Mutations in a minibinder against SsrA-binding protein

The target was SsrA-binding protein from Chloroflexota, or possibly one domain of it: MNEEQDAIKVVSRNRRASHDYHLERTFQAGLVLTGPEIKSIRAHNINLQDGFVQEREGELWLMNVHIKVYEQAGIYGLSDPLRPRKLLLRRKEIAQIITRMRERGYTAIPTMVFLQRGRAKIEIALAKGKKLYDKRADEAKRESERQIRQALKGRDRE

The starting binder was: NAELEREEREMVDEQRKFNRKFKDAMEHGDGLSDEEYAAIHRRYEAGNAEYRRREREFQERARRQQ

Structure prediction before any mutation:
């Protein structure tokens, strides 16, 4: 009771993270959220599955995380449930994550979203894909090769 | 209403899977040429632009049905 200020309330976990990846070092990050998104997170309306981190101009962004827009009094916004959300980390941590993400087979993914001191925070893990990585690369390469060949041939046979 | 929520969930789930597939290809693909990489990147961007248009149109339609 006397330590409630540091208590963590877990909102959601990425249940597939350890299935798909070998998880390594973790970092706790803040999130730049809208009021409706914060409300949705408190109601557990967030899905971390298939989420990932992307670097853009020296900043880190949480991609592909579904936050259902909370409806109140019938108000709808033009808010994209999958919009990128800026991650708030120390500059040193950002540099470390970017450096590791450039290594072959490495990415960064969200593992857990939680509440601490009334703020939504997210745990990010450096991750290396398991045996499924090679299958995904092969599929993408085949699909890309097919699409390029079809584009080069044009539509002369309609 | 349950029909609108199902429609939105399906649209979002489809895009989420699309994004993961292309993200894995762009960041972890071995042996991709620069041309192949650029083609995959363009498809990823186009898919997200299309999703944003569909999502806006869905939200507008849902608002009118309220």
């Amino acid at each position: 009771m006397n330590e409630e200020q540091d208590a963590i309330k877990v909102v959601s976990r990425n249940r597939r993270a350890s299935h798909d990846y070998h998880l390594e070092r973790t970092f706790q990050a803040g999130l730049v959220l809208t009021g409706p998104e914060i409300k949705s997170i408190r109601a557990h309306n967030i899905n971390l599955q298939d989420g990932f981190v992307q670097e853009r101009e020296g900043e880190l962004w949480l991609m592909n995380v579904h936050i259902k827009v909370y409806e109140q009094a019938g108000i709808y916004g033009l808010s994209d449930p999958l919009r990128p959300r800026k991650l708030l980390l120390r500059r040193k941590e950002i540099a470390q994550i970017i450096t590791r993400m450039r290594e072959r087979g490495y990415t960064a993914i969200p593992t857990m979203v939680f509440l601490q001191r009334g703020r939504a925070k997210i745990e990010i893990a450096l991750a290396k894909g398991k045996k499924l990585y090679d299958k995904r690369a092969d599929e993408a390469k085949r699909e890309s090769e097919r699409q390029i060949r079809q584009a080069l041939k044009g539509r002369d046979r309609e | 209403n349950a029909e609108l929520e199902r429609e939105e969930r399906e649209m979002v789930d489809e895009q989420r899977k699309f994004n993961r597939k292309f993200k894995d290809a762009m960041e972890h693909g071995d042996g991709l040429s620069d041309e192949e990489y650029a083609a995959i990147h363009r498809r990823y961007e186009a898919g997200n632009a299309e999703y944003r248009r569909r999502e806006r149109e869905f939200q507008e339609r849902a608002r009118r049905q309220q």

All structures and changes in binding described here were predicted by computation, not measured.

Trial 1. The binder received V12T and H28N. V12 had rested against the target's H66, P81 and L82, while H28 had no lasting partner. With both mutations present, the binder's hold was predicted to loosen sharply. The variant could not be placed reliably on the target. A hydroxyl may have suited the largely nonpolar patch poorly, but neither mutation was tested alone.

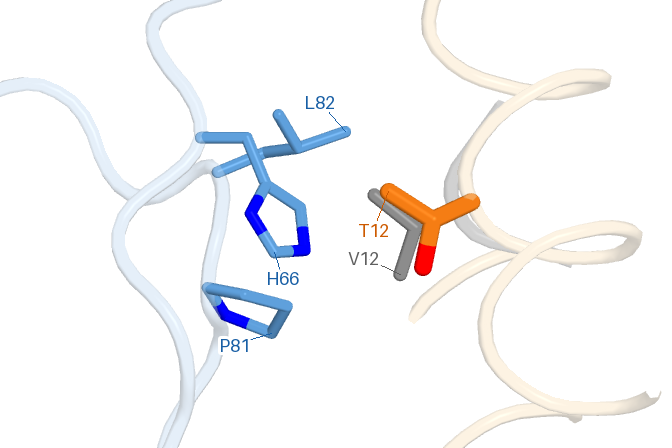
V12T, with the old side chain in gray, the new one in orange and target residues H66, P81 and L82 in blue. The close-ups each come from a single predicted structure, whose polar contacts are dashed; only those that persist from model to model count as bonds in the text.

Trial 2. H28Q and D30E changed the binder's first helix, where H28 made no regular contact and D30 grazed the target's R104. Set against the current lead, still the starting design, the variant showed far inferior predicted binding. No dependable bound structure emerged, so contacts could not explain the cost of these modest substitutions.

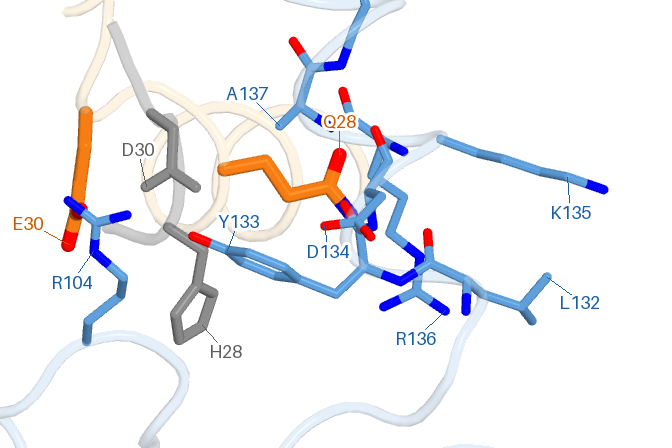
H28Q and D30E, laid onto the earlier pose, near target R104 and L132 through D138.

Trial 3. D30N removed the charge from the binder aspartate beside the target's R104. The variant was predicted to bind less strongly than the current lead. Its placement was uncertain, but since asparagine is about the size of aspartate, the loss suggested that a negative charge was useful near this arginine.

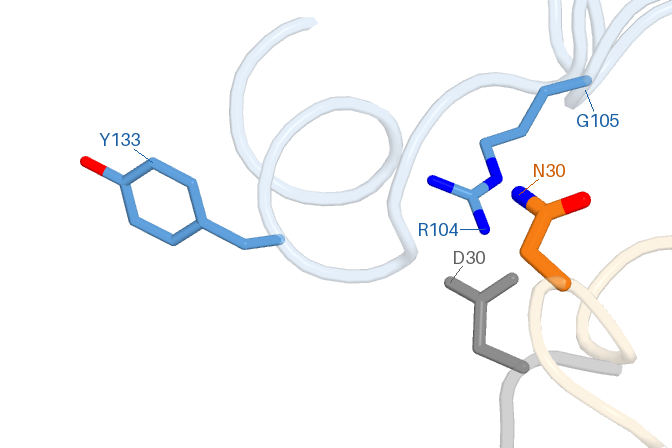
D30N with target residues R104, G105 and Y133.

Trial 4. E5R and E55D replaced two binder glutamates. E5 had brushed the target's K68, and E55, on the second helix, had pressed against the similarly charged target D80. Affinity was estimated to be lower than the current lead's. The binder shifted, with R5 meeting target Y70 and D55 still close to D80. Shortening the acid probably left the repulsion unresolved, though either mutation could have caused the decline.

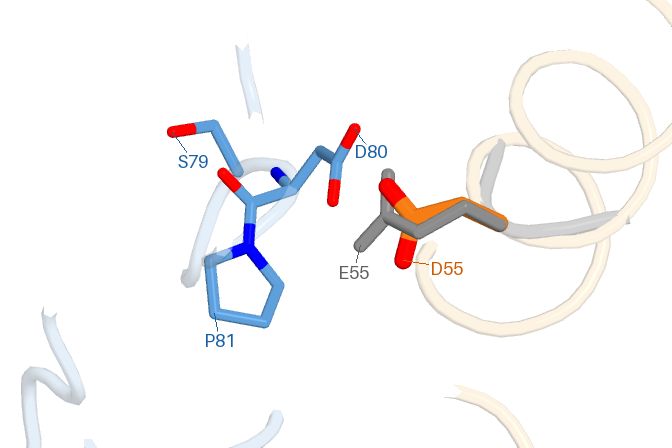
E55D with target S79, D80 and P81, the old binder laid onto the new pose.

Trial 5. N19Q was paired with I40L. The binder's N19 had lain against target N64 and hydrogen-bonded to it, whereas I40 had no consistent contact. The prediction placed the pair far below the current lead, without a trustworthy bound arrangement. Hydrogen bonds depend on geometry, so glutamine's extra carbon may have misplaced the amide, although I40L could also have contributed.

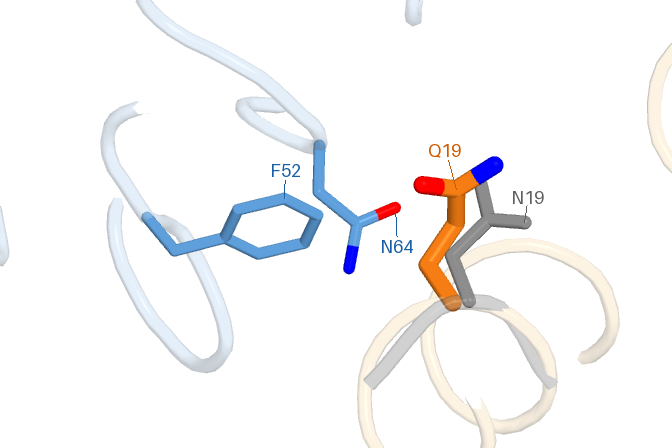
N19Q, laid onto the earlier pose, with target F52 and N64.

Trial 6. E55M put an uncharged, flexible side chain in place of the binder glutamate next to target D80. In the model it appeared to boost binding greatly, and the variant became the current lead. M55 settled against target P81 as the binder moved, bringing its R16 to target Q49 and its R63 to target Y76. The likely benefit was the exchange of charge repulsion for nonpolar contact, something aspartate had not offered.

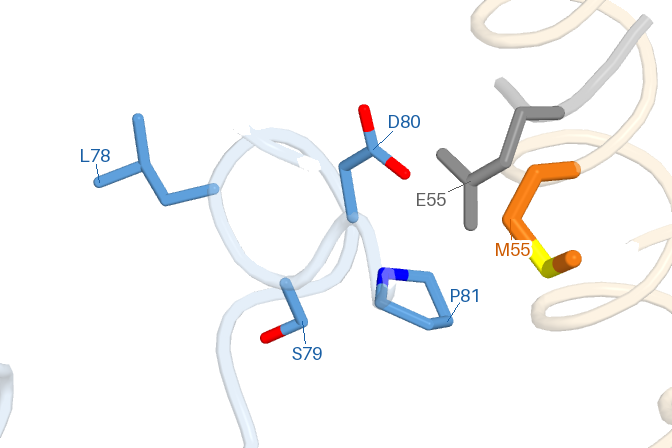
E55M with target residues L78, S79, D80 and P81.

Trial 7. E60F and R63P altered the binder's second helix, where E60 had no stable partner and R63 leaned on target Y76. With these mutations, the hold on the target was expected to loosen. F60 found no partner either, P63 only skimmed target Q72, and the binder shifted. Proline may have disturbed the helix as well as removing the arginine's contact, but its effect was not isolated.

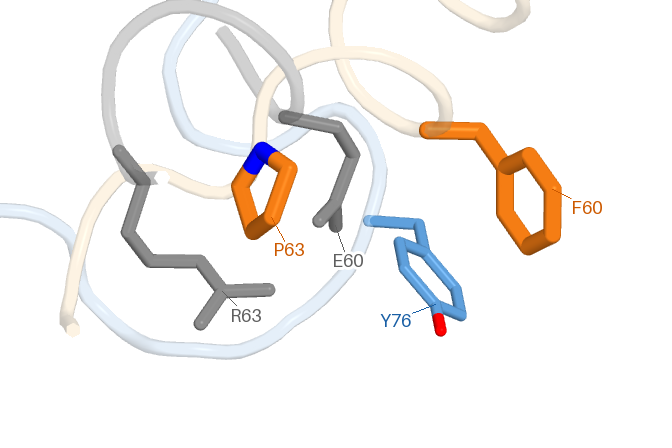
R63P and E60F with target residue Y76.

Trial 8. E5F placed an aromatic ring where the binder had just reached target K68. Compared with the current lead, its computed binding was inferior. F5 lay against the target's V69, E71 and L78, while the repositioned binder lost contacts from V12 to target H66 and from R16 to target Q49 and D50. This mixture of gains and losses gave no clear explanation.

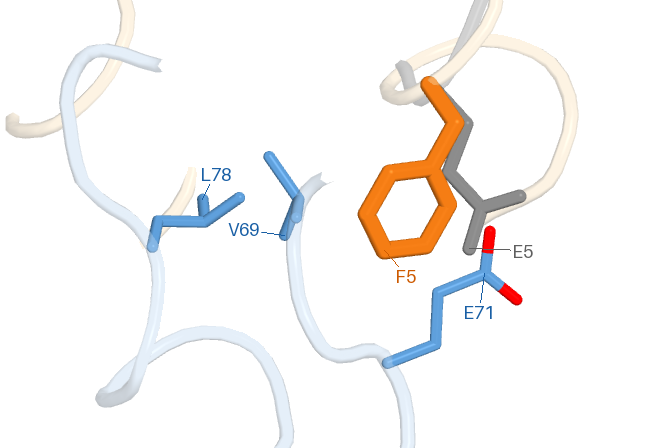
E5F with target V69, E71 and L78, the old binder laid onto the new pose.

Trial 9. D24W and H28M were made together. In the current lead, D24 had lightly touched target K135, and H28 had rested on target L132. The variant was predicted to bind about as strongly, and was not kept. W24 met the target's D20 and Y21, and M28 its G129. Losses elsewhere, including binder R63's contact with target Y76, may have offset these additions.

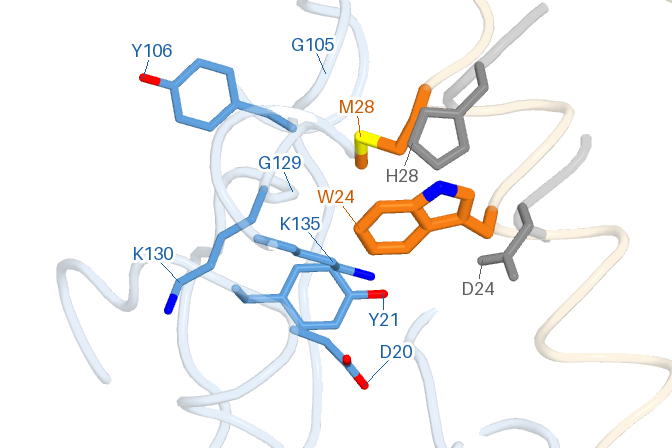
H28M and D24W with target residues including D20, Y21, G129 and K135.

Trial 10. R16L removed a binder arginine that had touched the target's Q49, D50 and N64, with a salt bridge to D50 and a backbone hydrogen bond to N64. Estimated affinity fell far below the current lead's. L16 reached only target L82, and the shifted binder also lost salt bridges from R20 to target D20 and from D30 to target R104. Arginine's length and charge probably anchored this polar region in a way leucine could not.

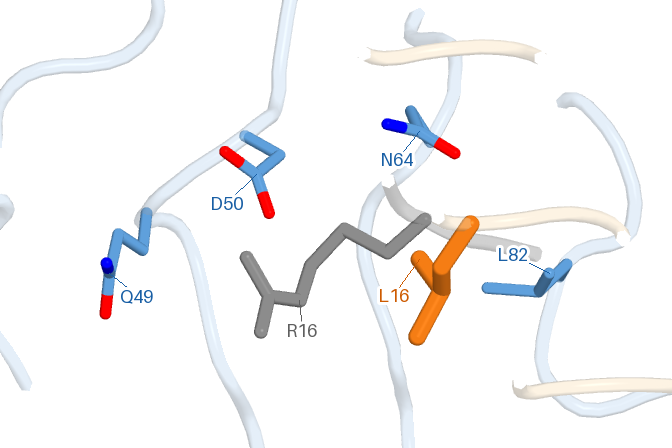
R16L with target residues Q49, D50, N64 and L82.

Trial 11. V12N introduced an amide where the binder's valine had nestled among target H66, P81 and L82. The calculation put it far below the current lead. N12 retained only P81, and binder R16 lost its backbone hydrogen bond to target N64. This single mutation suggested that the patch favored a nonpolar side chain, since burying an amide without hydrogen-bond partners is costly.

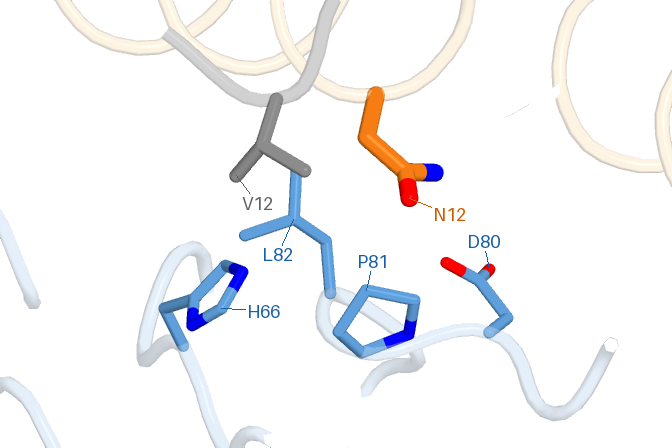
V12N with target residues H66, D80, P81 and L82.

Trial 12. Q15T and R16N shortened adjacent binder residues. Q15 had contacted target L82, and R16 had engaged target Q49, D50 and N64. Together they appeared to compromise predicted binding severely, leaving no reliable complex. Losing arginine's salt bridge was a plausible cause, consistent with R16L, though Q15T's share was unknown.

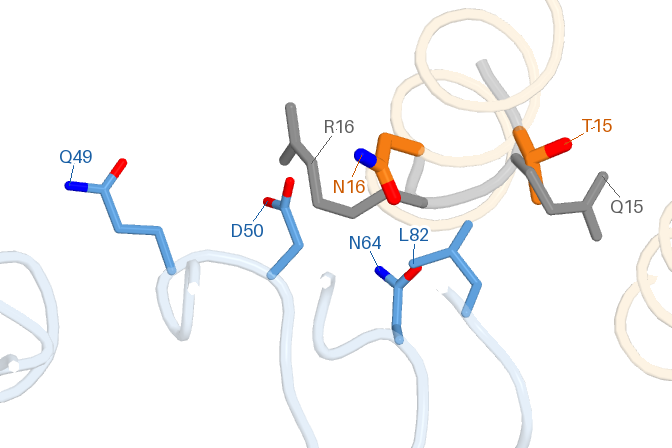
R16N and Q15T with target residues Q49, D50, N64 and L82.

Trial 13. Q15L and E60S replaced the binder glutamine lying on target L82 and a glutamate with no regular contact. With both present, the binder's hold was predicted to stay about the same, and the current lead remained. L15 still touched L82, and S60 stayed unengaged. Position 15 therefore seemed not to need its amide, as leucine could supply a similar contact.

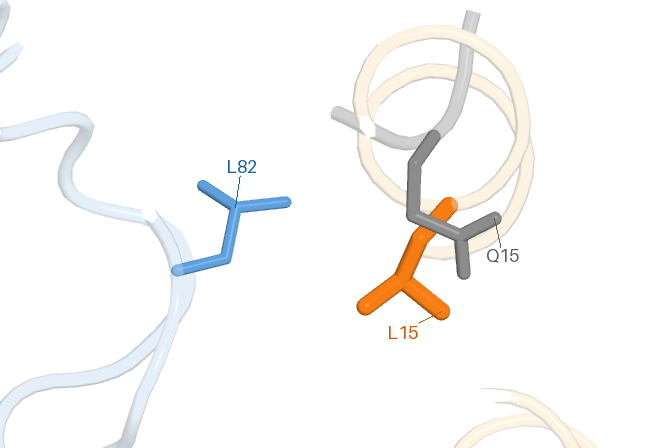
Q15L with target residue L82.

Trial 14. R20Y exchanged a binder arginine that had formed salt bridges with the target's D20 and D50. Set against the current lead, its modelled binding was essentially indistinguishable, and it was not carried forward. Y20 lay against D50 and hydrogen-bonded to target Y21, while binder Q59 and Q66 gained contacts with target L78 and Q72, respectively. These interactions may have compensated for the missing charge.

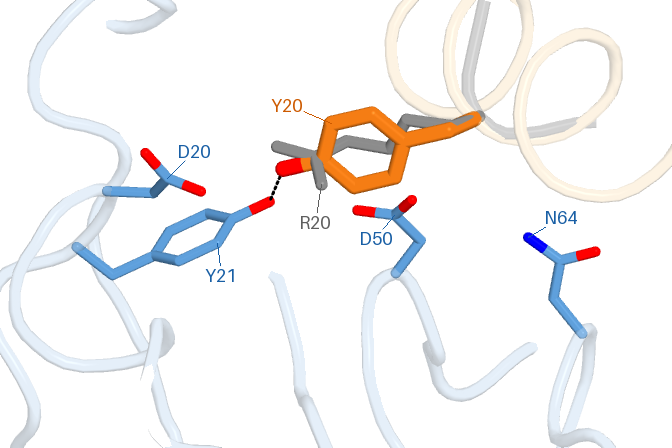
R20Y with target D20, Y21, D50 and N64, the old binder laid onto the new pose.

Trial 15. V12H set a larger, polar ring at the binder position facing target H66, P81 and L82. The variant was expected to bind much less strongly than the current lead, and its position on the target could not be settled. Alongside the threonine and asparagine variants, it pointed to a preference for a compact hydrophobic residue here.

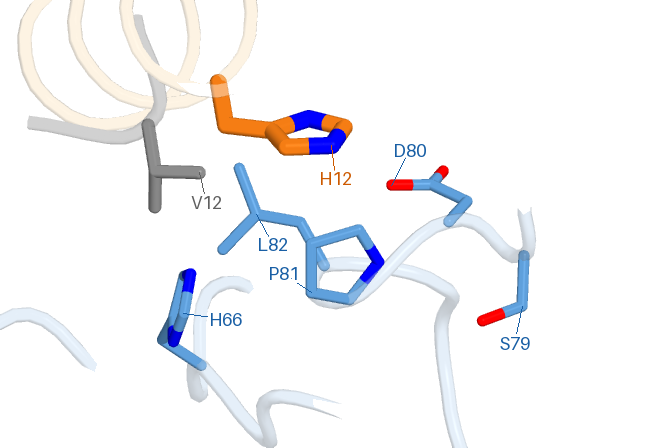
V12H with target residues H66, S79, D80, P81 and L82.

Trial 16. Y44F removed the hydroxyl from a tyrosine on the binder's second helix that had made only glancing contact with target F52 and M63. Affinity was estimated to be higher, and this variant, which retained E55M, became the current lead. F44 fitted against the target's F52, Q54 and M63, and binder F22 also reached F52 as the pose changed. Without its hydroxyl, the ring probably sat more comfortably on this largely nonpolar strand surface.

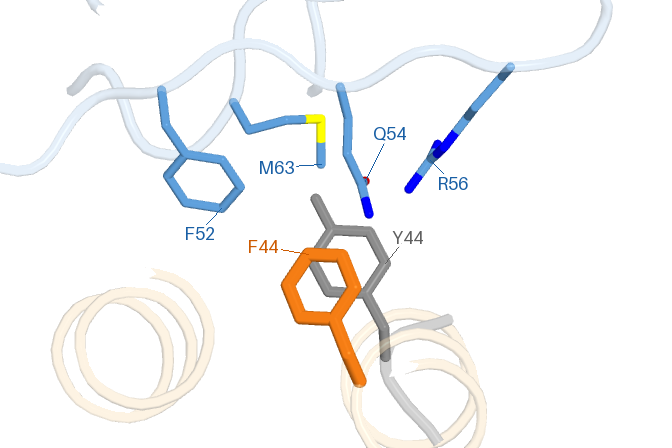
Y44F with target residues F52, Q54, R56 and M63.

Trial 17. E8L replaced a binder glutamate at the fringe of the target's Y76, G77, S79 and P81. The prediction placed it level with the current lead, and it was not retained. L8 made no persistent contact, suggesting that this position contributed little with either side chain.

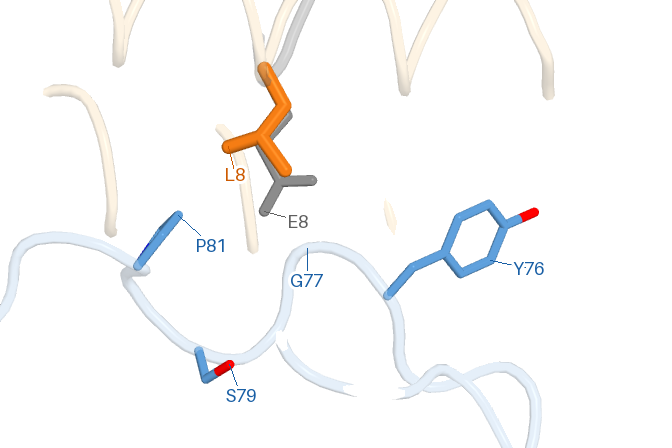
E8L with target residues Y76, G77, S79 and P81.

Trial 18. E27A and I40A trimmed two binder side chains. E27 had touched and hydrogen-bonded to target Y21, while I40 lacked a steady partner. The pair appeared to boost computed binding and was kept. A27 stayed against Y21, and its backbone hydrogen-bonded to that of target G129. Binder H28 also reached G129, and binder R16 regained its salt bridge with target D50. The smaller residue at 27 may have let the backbones approach, but the gain could not be assigned to either mutation alone.

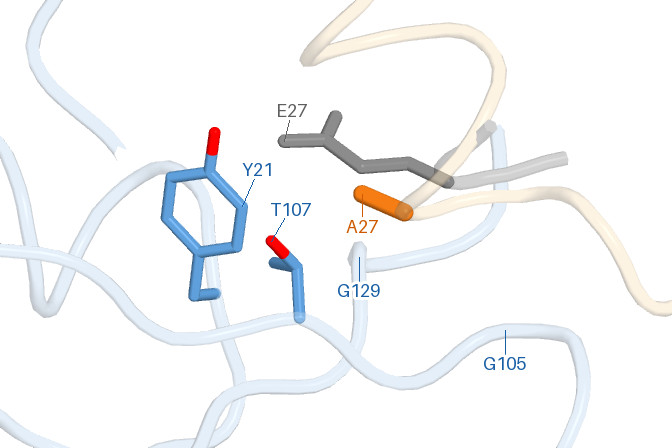
E27A with target residues Y21, G105, T107 and G129.

The best design carried E27A, I40A, Y44F and E55M, had a confidently modelled interface, and was predicted to bind far better than the start: NAELEREEREMVDEQRKFNRKFKDAMAHGDGLSDEEYAAAHRRFEAGNAEYRRRMREFQERARRQQ

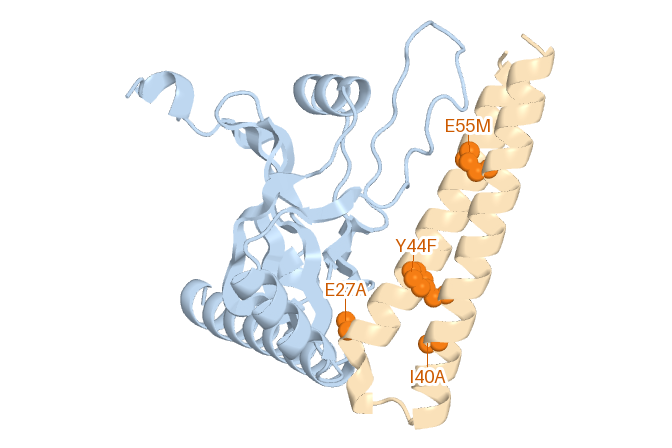
The whole final complex, with the target in pale blue, the binder in pale orange and side chains that differ from the start as orange spheres.

On the binder's first helix, the predictions favored a compact, nonpolar valine at 12 against the target's P81 and L82, and arginine at 16 to pair with target D50. They also supported aspartate at 30, which in the final complex touched target R104 and formed salt bridges with target K128 and K131. Asparagine at 19, bonding to target N64, and alanine at 27, beside target Y21 and G129, were favored on the weaker evidence of paired mutations, both involving position 40. On the second helix, the preferences were phenylalanine at 44 against target F52 and Q54, and uncharged methionine at 55 beside target D80.

The predictions argued against polar residues at binder position 12, loss of the charge at 16 or 30, an acid at 55, phenylalanine at 5 and, less certainly, proline at 63. Positions 8, 15, 20 and 24 tolerated the substitutions tried without predicted benefit. Overall, added hydrophobic bulk was not enough: the favored designs kept their key polar contacts and removed charged or polar groups where these seemed poorly matched to the target.